# Mutational analysis of a nanobody designed against ribosomal protein L7Ae

The target was ribosomal protein L7Ae from Acidaminococcaceae, a member of an RNA-binding family.

Target sequence: MSEKDVAGALGLAQKAGKISSGDLGVKDALSGGKAKLLVIAADASPNTVKELKFLAEKASVPVISCMKRTELGLCIGKAPRAAVAVMDNGFAGLIMKKWNM

Starting nanobody (VHH, 116 residues): QVQLQESGGGLVQAGGSLRLSCAASGNISSSRAMGWYRQAPGKEREFVAGILDDLTAYADSVKGRFTISRDNAKNTVYLQMNSLKPEDTAVYYCAAMNYRSFSDYWGQGTQVTVSS

Predicted starting complex, target first:
């Protein structure tokens, strides 16, 4: 299942120090050019989704919507997260390839 | 529970090669992502390579020299390490990830020493 694959890849990326999470961390990664992929939780608030999609578009960062906030946080060993930023092209490519299948 | 056992470490001259193996046992059905990490003395554990099915990712410092692969029939992940450098000297750890939690499944580690 593609959500299982994304969660596994995010867990590896977090262990590698290639994840930024939390509202400020994700926004900084997008504006600072470090983000290579944005993952937004399916149950993130509409205002959060609108703001983050706008920032990702400005940075030319692809966006996927995957998992609930609780699951997204859990796969990286954190409290519930509305979004995470993947800061490595290899992990971003791995995730996008599995998600688009 | 997932149990991981690394093997294949040892002493090798710079420019040489080693192949590490990680045999996984236990309930591995939910641990589809596996990887290799390393820790040199006095340094923090760092990512080396990861595999999810047929897709792979590598740390920049090992790209082109190391290859991760997986034999699902044997529940074993391999790390082929070529063109080894003294900087690759470390204890190498295998890790597995559960897709529903950030559960740490680590092996005991295997020492790799690259002499100049």
């Amino acid at each position: 299942m593609s959500e299982k694959d994304v969660a596994g890849a995010l867990g590896l990326a977090q262990k590698a120090g290639k994840i930024s999470s939390g509202d400020l961390g994700v926004k900084d990664a997008l504006s600072g050019g470090k983000a290579k992929l944005l993952v937004i939780a399916a149950d993130a608030s509409p205002n959060t989704v609108k703001e983050l999609k706008f920032l990702a578009e400005k940075a030319s960062v692809p966006v996927i919507s995957c998992m609930k906030r609780t699951e997204l946080g859990l796969c990286i060993g954190k409290a519930p997260r509305a979004a995470v930023a993947v800061m490595d092209n290899g992990f971003a490519g791995l995730i996008m390839k599995k998600w688009n299948m | 529970q997932v149990q991981l056992q690394e093997s294949g470490g040892g002493l090798v001259q710079a420019g040489g090669s080693l192949r590490l193996s990680c045999a996984a046992s236990g309930n591995i059905s939910s641990s589809r992502a596996m990887g290799w990490y390393r820790q040199a003395p006095g340094k923090e554990r760092e990512f080396v390579a990861g595999i999810l099915d047929d897709l792979t990712a590598y740390a920049d410092s090992v790209k082109g020299r190391f290859t991760i692969s997986r034999d699902n029939a044997k529940n074993t992940v391999y790390l082929q390490m070529n063109s080894l450098k003294p900087e690759d000297t470390a204890v190498y750890y295998c890790a597995a990830m559960n897709y529903r939690s950030f559960s740490d499944y680590w092996g005991q580690g295997t020492q790799v020493t690259v002499s100049s």

The site was mostly helical, comprising target residues from Lys4 to Lys18, Glu71 to Cys75, and Gly90 to Lys98. All structures and binding changes were computed, not measured. Numbering is sequential along each chain and follows no antibody scheme.

Each variant was made from, and compared with, the best design so far, termed the working design. Mutations refer to the binder, and the residues they contact belong to the target unless stated otherwise.

## 1. S29T

S29T was examined at a CDR1 position with no steady target contact. Predicted binding was essentially unaffected, and the mutation was not kept. Thr29 also made no steady contact, which probably left its extra methyl group with little to do.

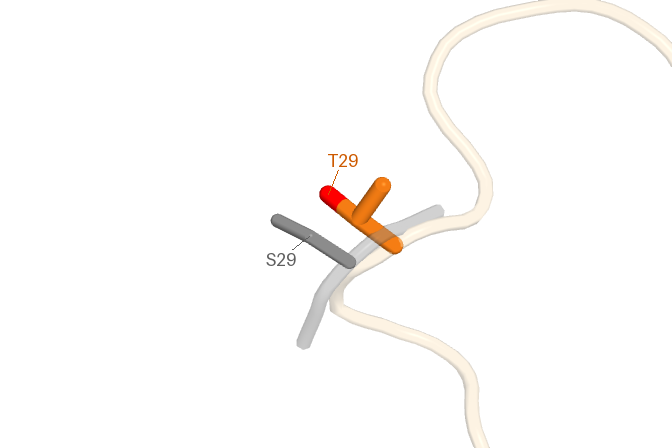
S29T, with no target residue near enough to draw; close-ups show old side chains gray, new ones orange and target residues blue. In every panel, a dashed line is a polar contact in that particular model; the text goes by what most predictions agree on, which may be fewer bonds.

## 2. A33V/M97H/R100G

Ala33 in CDR1 lay against Gly8 and Leu12. In CDR3, Met97 rested on Leu12 and Lys15, and Arg100 grazed Leu74. Together the mutations helped predicted binding, giving a new working design.

Val33 kept alanine's partners, His97 only brushed Lys15, and Gly100 skimmed Lys4 and Ala7. The pose shifted: binder Phe47 reached Leu12, Leu52 reached Ala9 and Leu55 reached Phe91, while binder Asp104 lost its salt bridge to Lys15. Better nonpolar packing may have outweighed that loss, but no mutation could be credited alone.

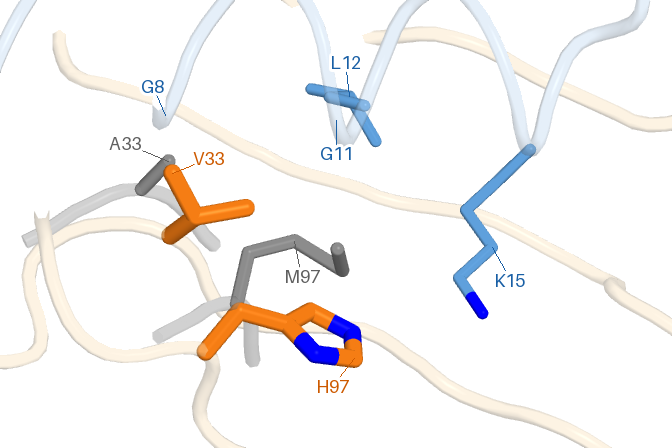
A33V/M97H beside target Gly8, Gly11, Leu12 and Lys15.

## 3. L55Y/S103T

Leu55 in CDR2 packed against Phe91 and Leu94, while Ser103 in CDR3 had no steady partner. Modelled engagement of the target intensified, and both mutations were carried forward.

Tyr55 extended the packing to Gly90 and hydrogen-bonded to the Phe91 backbone, and binder Leu52 gained Lys98. Thr103 remained uninvolved. A broad ring plausibly suited this nonpolar patch, although the mutations were not separated.

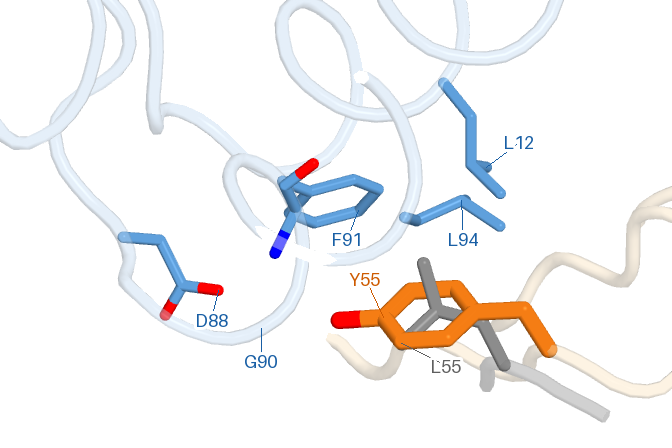
L55Y near target Gly90, Phe91 and Leu94.

## 4. N98D

Asn98 in CDR3 made no lasting contact with the target. N98D was expected to strengthen the complex and joined the working design. Asp98 made none either, so the contacts did not explain the gain.

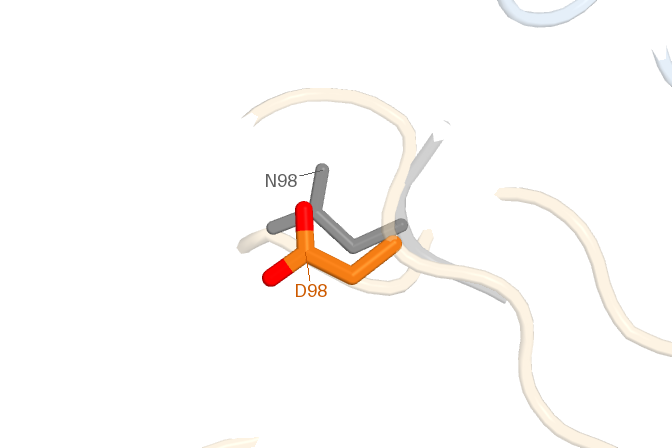
N98D, with no target residue within drawing range.

## 5. I51Y/Y55M

In CDR2, Ile51 grazed Leu12, while Tyr55 covered Gly90, Phe91 and Leu94 and bonded to the Phe91 backbone. The variant was predicted to bind more weakly than the working design and was dropped.

Tyr51 still only grazed Leu12. Met55 kept the packing partners without the hydrogen bond, and binder Phe47 lost Ala16, though binder Tyr37 gained a hydrogen bond to Lys15. Flexible methionine may have fitted less well than a ring, or bulk at position 51 may have disturbed the loop.

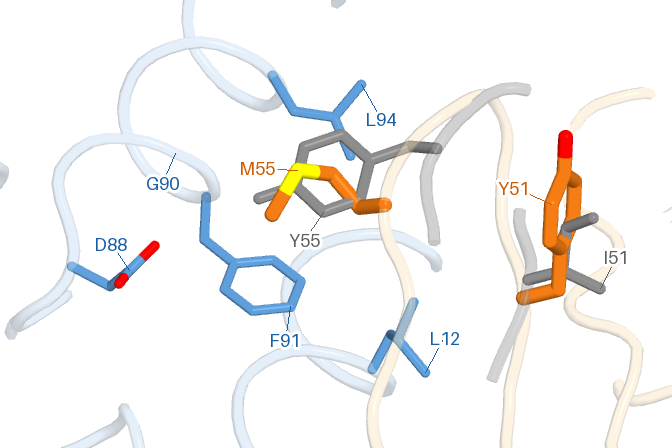
I51Y/Y55M with target Leu12, Gly90, Phe91 and Leu94.

## 6. H97T/F102R

This variant altered CDR3, where His97 brushed Lys15 and Phe102 lay on Leu74 and Cys75. Predicted binding was greatly diminished, and neither mutation was kept.

Thr97 remained marginal, and Arg102 held Leu74 but not Cys75. Binder Leu52 and Ala57 also lost Lys98 and Leu12, respectively. A charged side chain was probably a poor substitute on this nonpolar surface, although H97T may have contributed.

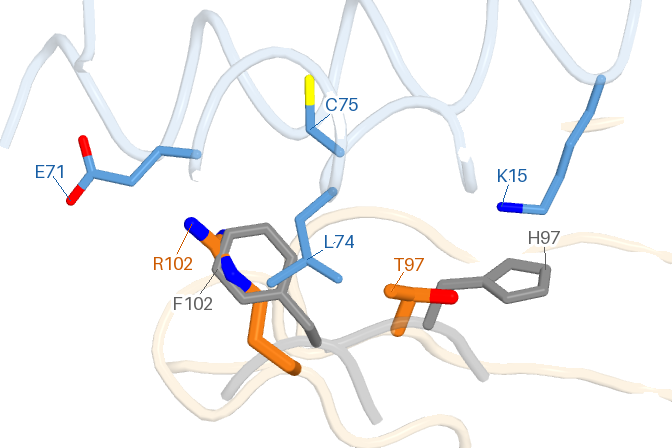
H97T/F102R near target Lys15, Glu71, Leu74 and Cys75.

## 7. R32L

Arg32 in CDR1 formed a salt bridge with Asp5 but also sat near the like charge of Lys98. R32L hurt predicted binding and was discarded.

Leu32 had no steady contact, and binder Leu52 lost Lys98 while binder Phe102 gained Glu71. An attraction and a repulsion had disappeared together, so the contacts gave no clear cause.

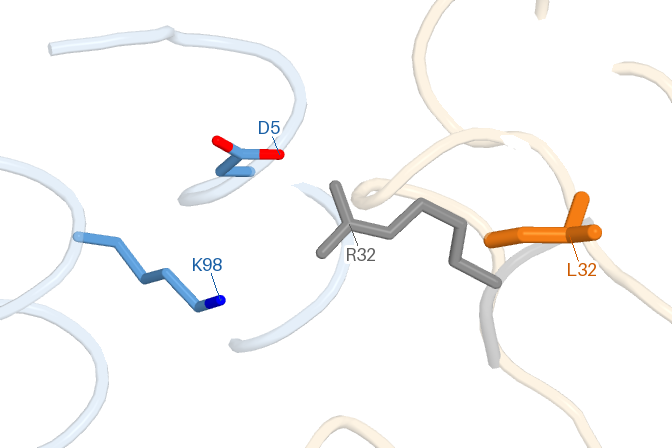
R32L with target Asp5 and Lys98.

## 8. Y99F/F102Q

Tyr99 in CDR3 lay across Ala7, Gly8, Gly11 and Cys75, and Phe102 covered Leu74 and Cys75. Computed engagement of the target waned, leaving the working design unchanged.

Phe99 exchanged Ala7 for Lys15. Gln102 packed against Leu74 and hydrogen-bonded to its backbone, but lost Cys75. The new bond may not have repaid the loss of aromatic packing, though the missing tyrosine hydroxyl could also have mattered.

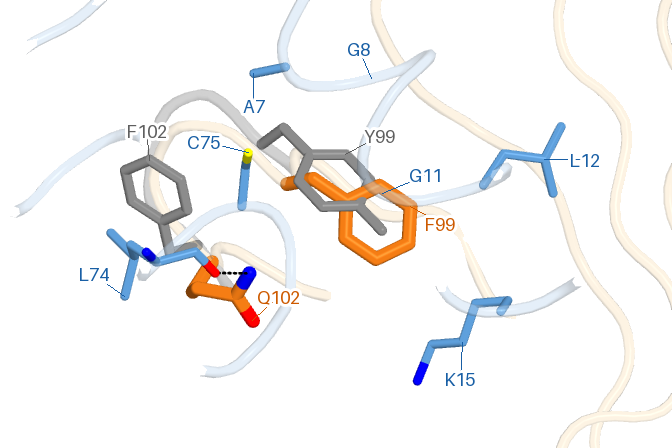
Y99F/F102Q among target Ala7, Gly8, Gly11, Lys15, Leu74 and Cys75.

## 9. V33A

V33A restored the starting residue where valine had rested on Gly8 and Leu12. It was expected to weaken the complex severely, so valine stayed.

Ala33 no longer reached Gly8, and binder Phe47 and Ala57 both lost Leu12. Renewed packing and a salt bridge at Lys15, from binder His97 and Asp104, did not compensate. This isolated change suggested that valine filled the space over Gly8 and helped seat the binder around Leu12.

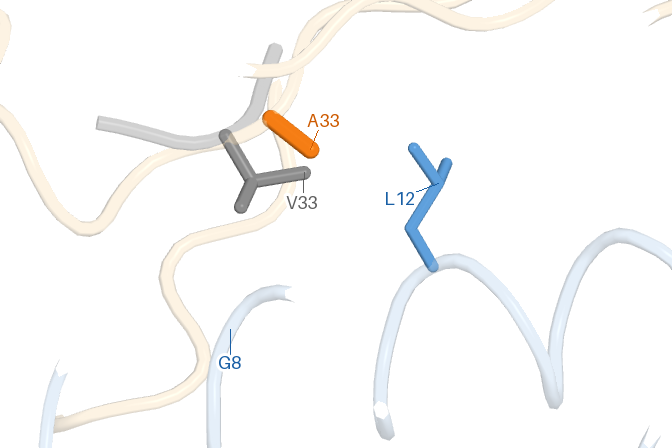
V33A against target Gly8 and Leu12.

## 10. G50R/L52M/Y55L

In CDR2, Gly50 lightly touched Leu12, Leu52 contacted Gly8, Ala9 and Lys98, and Tyr55 covered Gly90, Phe91 and Leu94. Far weaker binding was predicted, and the variant was rejected.

No reliable pose emerged, so new contacts could not be assigned. Arginine may have been too large and polar for the space beside Leu12, and the ring at position 55 was lost as well.

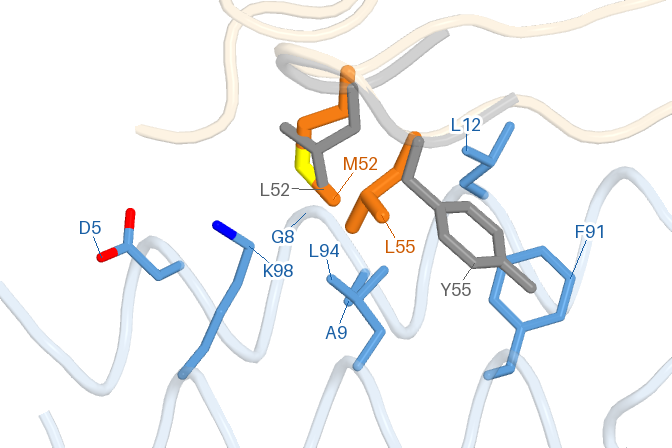
L52M/Y55L laid onto the earlier pose, with target Gly8, Ala9, Phe91, Leu94 and Lys98.

## 11. R32G/Y99E

These mutations replaced Arg32, which paired with Asp5, and Tyr99, which spanned Ala7, Gly8, Gly11 and Cys75. Predicted binding was sharply diminished, and both were discarded.

The model could not place the binder with confidence. Glutamate probably matched the small, uncharged target residues poorly, while glycine may have loosened CDR1.

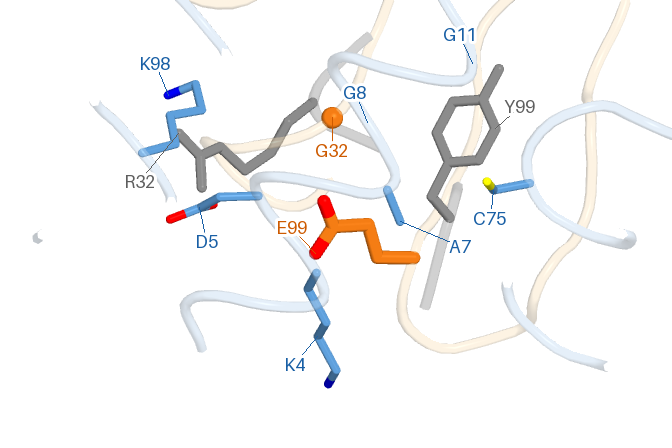
R32G/Y99E laid onto the earlier pose, with target Asp5, Ala7, Gly8, Gly11 and Cys75.

## 12. D104Y

Asp104 in CDR3 had no steady target contact in the working design. D104Y hurt predicted binding badly and was not retained.

Tyr104 found no partner either, while binder Tyr55 lost its bond to Phe91 and binder Ser31 gained Lys4. These distant changes did not account for the size of the effect. Altered loop shape or charge was a possible cause.

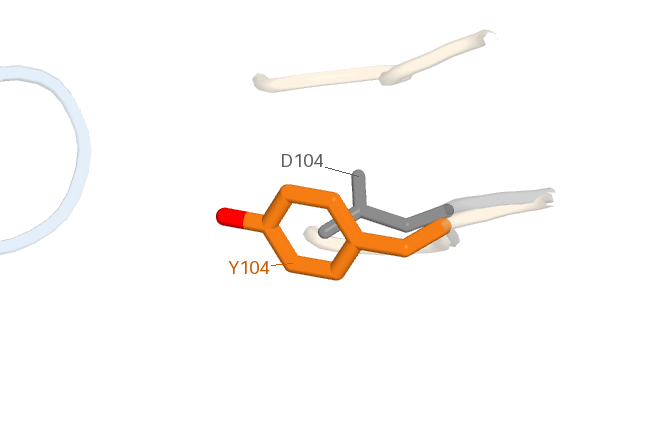
D104Y, with the old binder laid onto the new pose and no target residue near enough to draw.

## 13. Y55F/T56P

Tyr55 packed against Gly90, Phe91 and Leu94 and bonded to the Phe91 backbone, whereas its neighbour Thr56 had no steady contact. Modelled engagement intensified, and this variant became the working design.

Phe55 preserved the packing, showing that the hydrogen bond was dispensable here. Binder Tyr37 gained a hydrogen bond to Lys15, and binder His97 packed against the same lysine. Pro56 had no steady partner but may have stiffened CDR2; the separate contributions were unresolved.

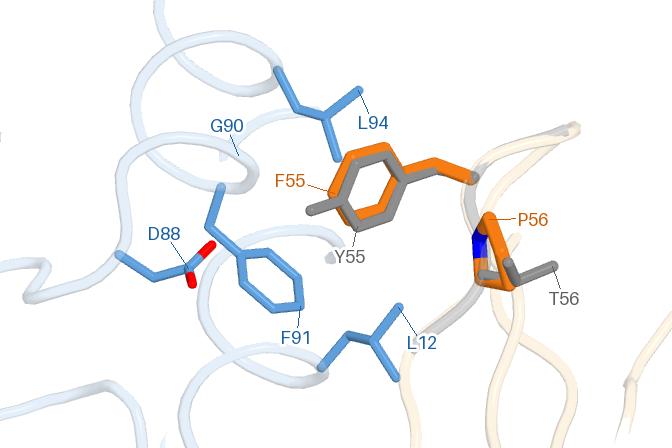
Y55F/T56P near target Gly90, Phe91 and Leu94.

## 14. G50K/F55G

Gly50 just reached Leu12, and Phe55 covered Gly90, Phe91 and Leu94. The pair of mutations was expected to weaken the complex greatly and was dropped.

No dependable pose was obtained. Crowding by lysine near Leu12, removal of the ring, or both could have been responsible.

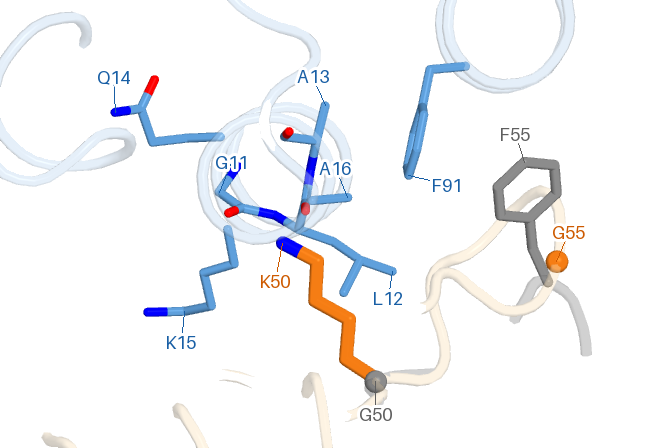
G50K/F55G laid onto the earlier pose, with target Leu12, Lys15, Ala16 and Phe91.

## 15. R32Y

Arg32 still bridged to Asp5 and lay close to Lys98. The R32Y variant was predicted to bind more strongly than the working design and replaced it.

Tyr32 made no steady contact, so the salt bridge was not essential. Relief of repulsion from Lys98 could not be the whole explanation, because leucine had also removed it and fared worse. The contacts left the preference for tyrosine unexplained.

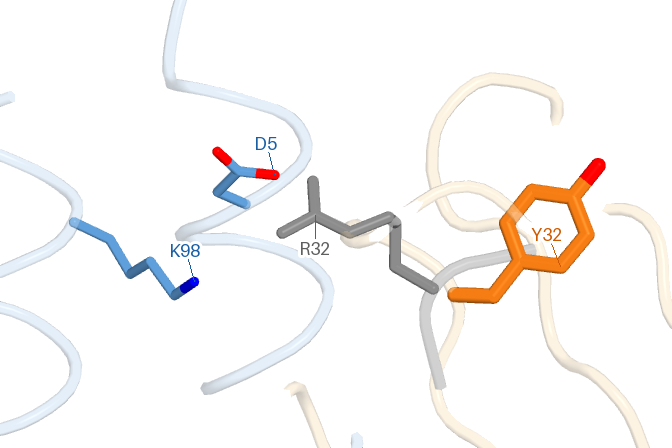
R32Y with target Asp5 and Lys98.

## 16. V33I/Y99Q

This variant changed Val33, on Gly8 and Leu12, and Tyr99, on Ala7, Gly8, Gly11 and Cys75. Predicted binding was greatly diminished, and neither mutation was adopted.

Ile33 contacted Gly11, Leu12 and Lys15 but left Gly8. Gln99 kept Gly8 and hydrogen-bonded to the Cys75 backbone, yet lost the wider packing, and binder Asp53 lost its salt bridge to Lys98. Isoleucine may have overfilled its space, and glutamine probably could not replace a flat ring.

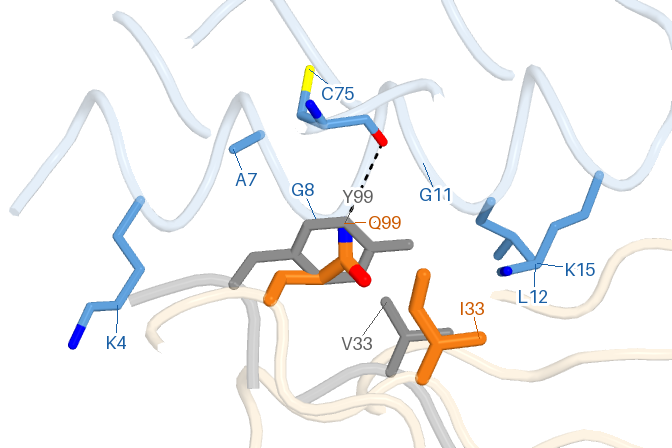
V33I/Y99Q among target Ala7, Gly8, Gly11, Leu12, Lys15 and Cys75.

## 17. F55K

Phe55 rested on Gly90, Phe91 and Leu94. F55K hurt predicted binding severely, and phenylalanine was retained.

Lys55 reached the same residues, so the list of partners alone concealed the difference. This single mutation suggested that the patch favored a nonpolar ring over a flexible, charged chain that is costly to bury.

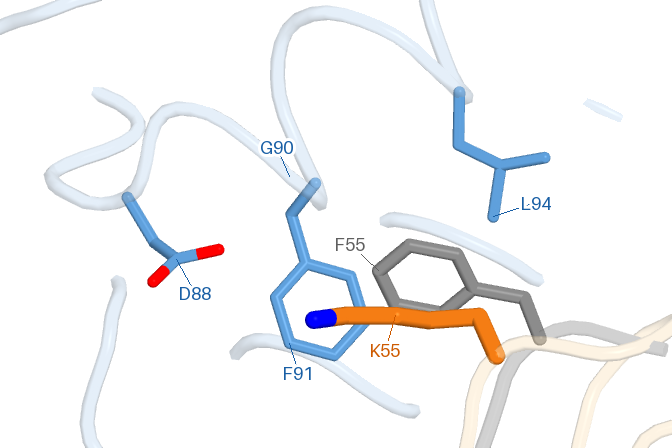
F55K against target Gly90, Phe91 and Leu94.

## 18. G50R/Y99W

Gly50 grazed Leu12, and Tyr99 lay over Ala7, Gly8, Gly11 and Cys75. Computed engagement of the target waned sharply, and the variant was rejected.

As with the other long, positive side chains at position 50, no trustworthy pose was found. Crowding there was a plausible common cause, so tryptophan at position 99 could not be judged separately.

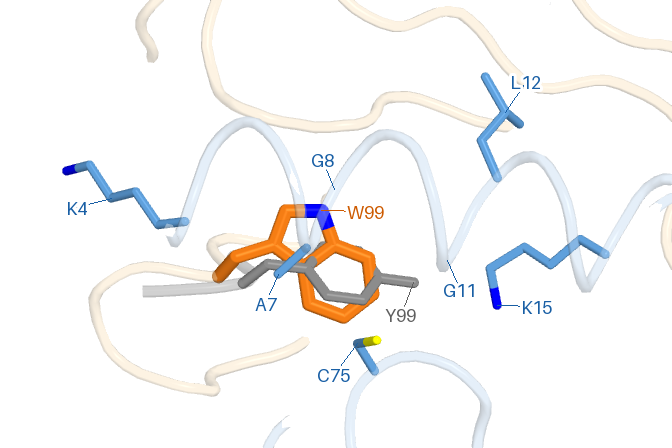
Y99W laid onto the earlier pose, with target Ala7, Gly8, Gly11 and Cys75.

## Final design and target preferences

Variant 15 was the best overall, carrying R32Y/A33V/L55F/T56P/M97H/N98D/R100G/S103T. Its interface was modelled with confidence, and it was predicted to bind far better than the starting nanobody.

Final sequence: QVQLQESGGGLVQAGGSLRLSCAASGNISSSYVMGWYRQAPGKEREFVAGILDDFPAYADSVKGRFTISRDNAKNTVYLQMNSLKPEDTAVYYCAAHDYGSFTDYWGQGTQVTVSS

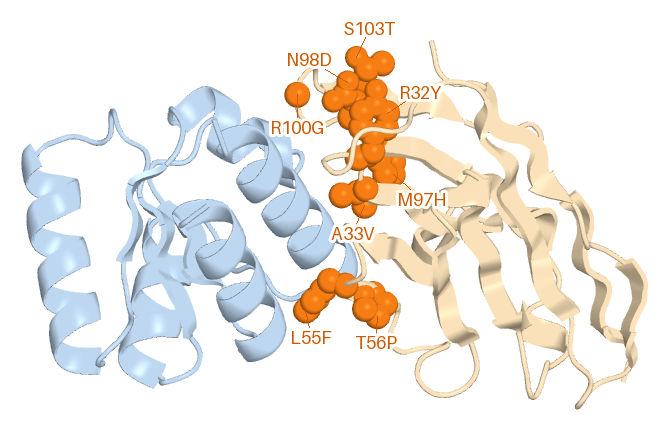
The final complex, with the target pale blue, the binder pale orange and side chains that differ from the start as orange spheres.

The predictions favored close nonpolar packing on the target helix bearing Gly8 and Leu12. Binder Val33, preferred over alanine, covered both, supported by Leu52 on Gly8 and Ala9 and by Phe47 and Ala57 on Leu12. Aromatic rings were favored around this core: Phe55 on Gly90, Phe91 and Leu94, Tyr99 on Ala7, Gly8, Gly11 and Cys75, and Phe102 on Leu74 and Cys75. Polar partners served the target lysines, with binder Tyr37 and His97 at Lys15 and Asp53 at Lys98. Tyr32, Asp98 and Asp104 were also preferred, despite lacking steady contacts.

The predictions argued against long, positive side chains in place of binder Gly50 and against charged or strongly polar replacements for the rings at 55, 99 and 102, although among these only F55K was tested alone. Variants that traded ring packing for a backbone hydrogen bond were likewise disfavored.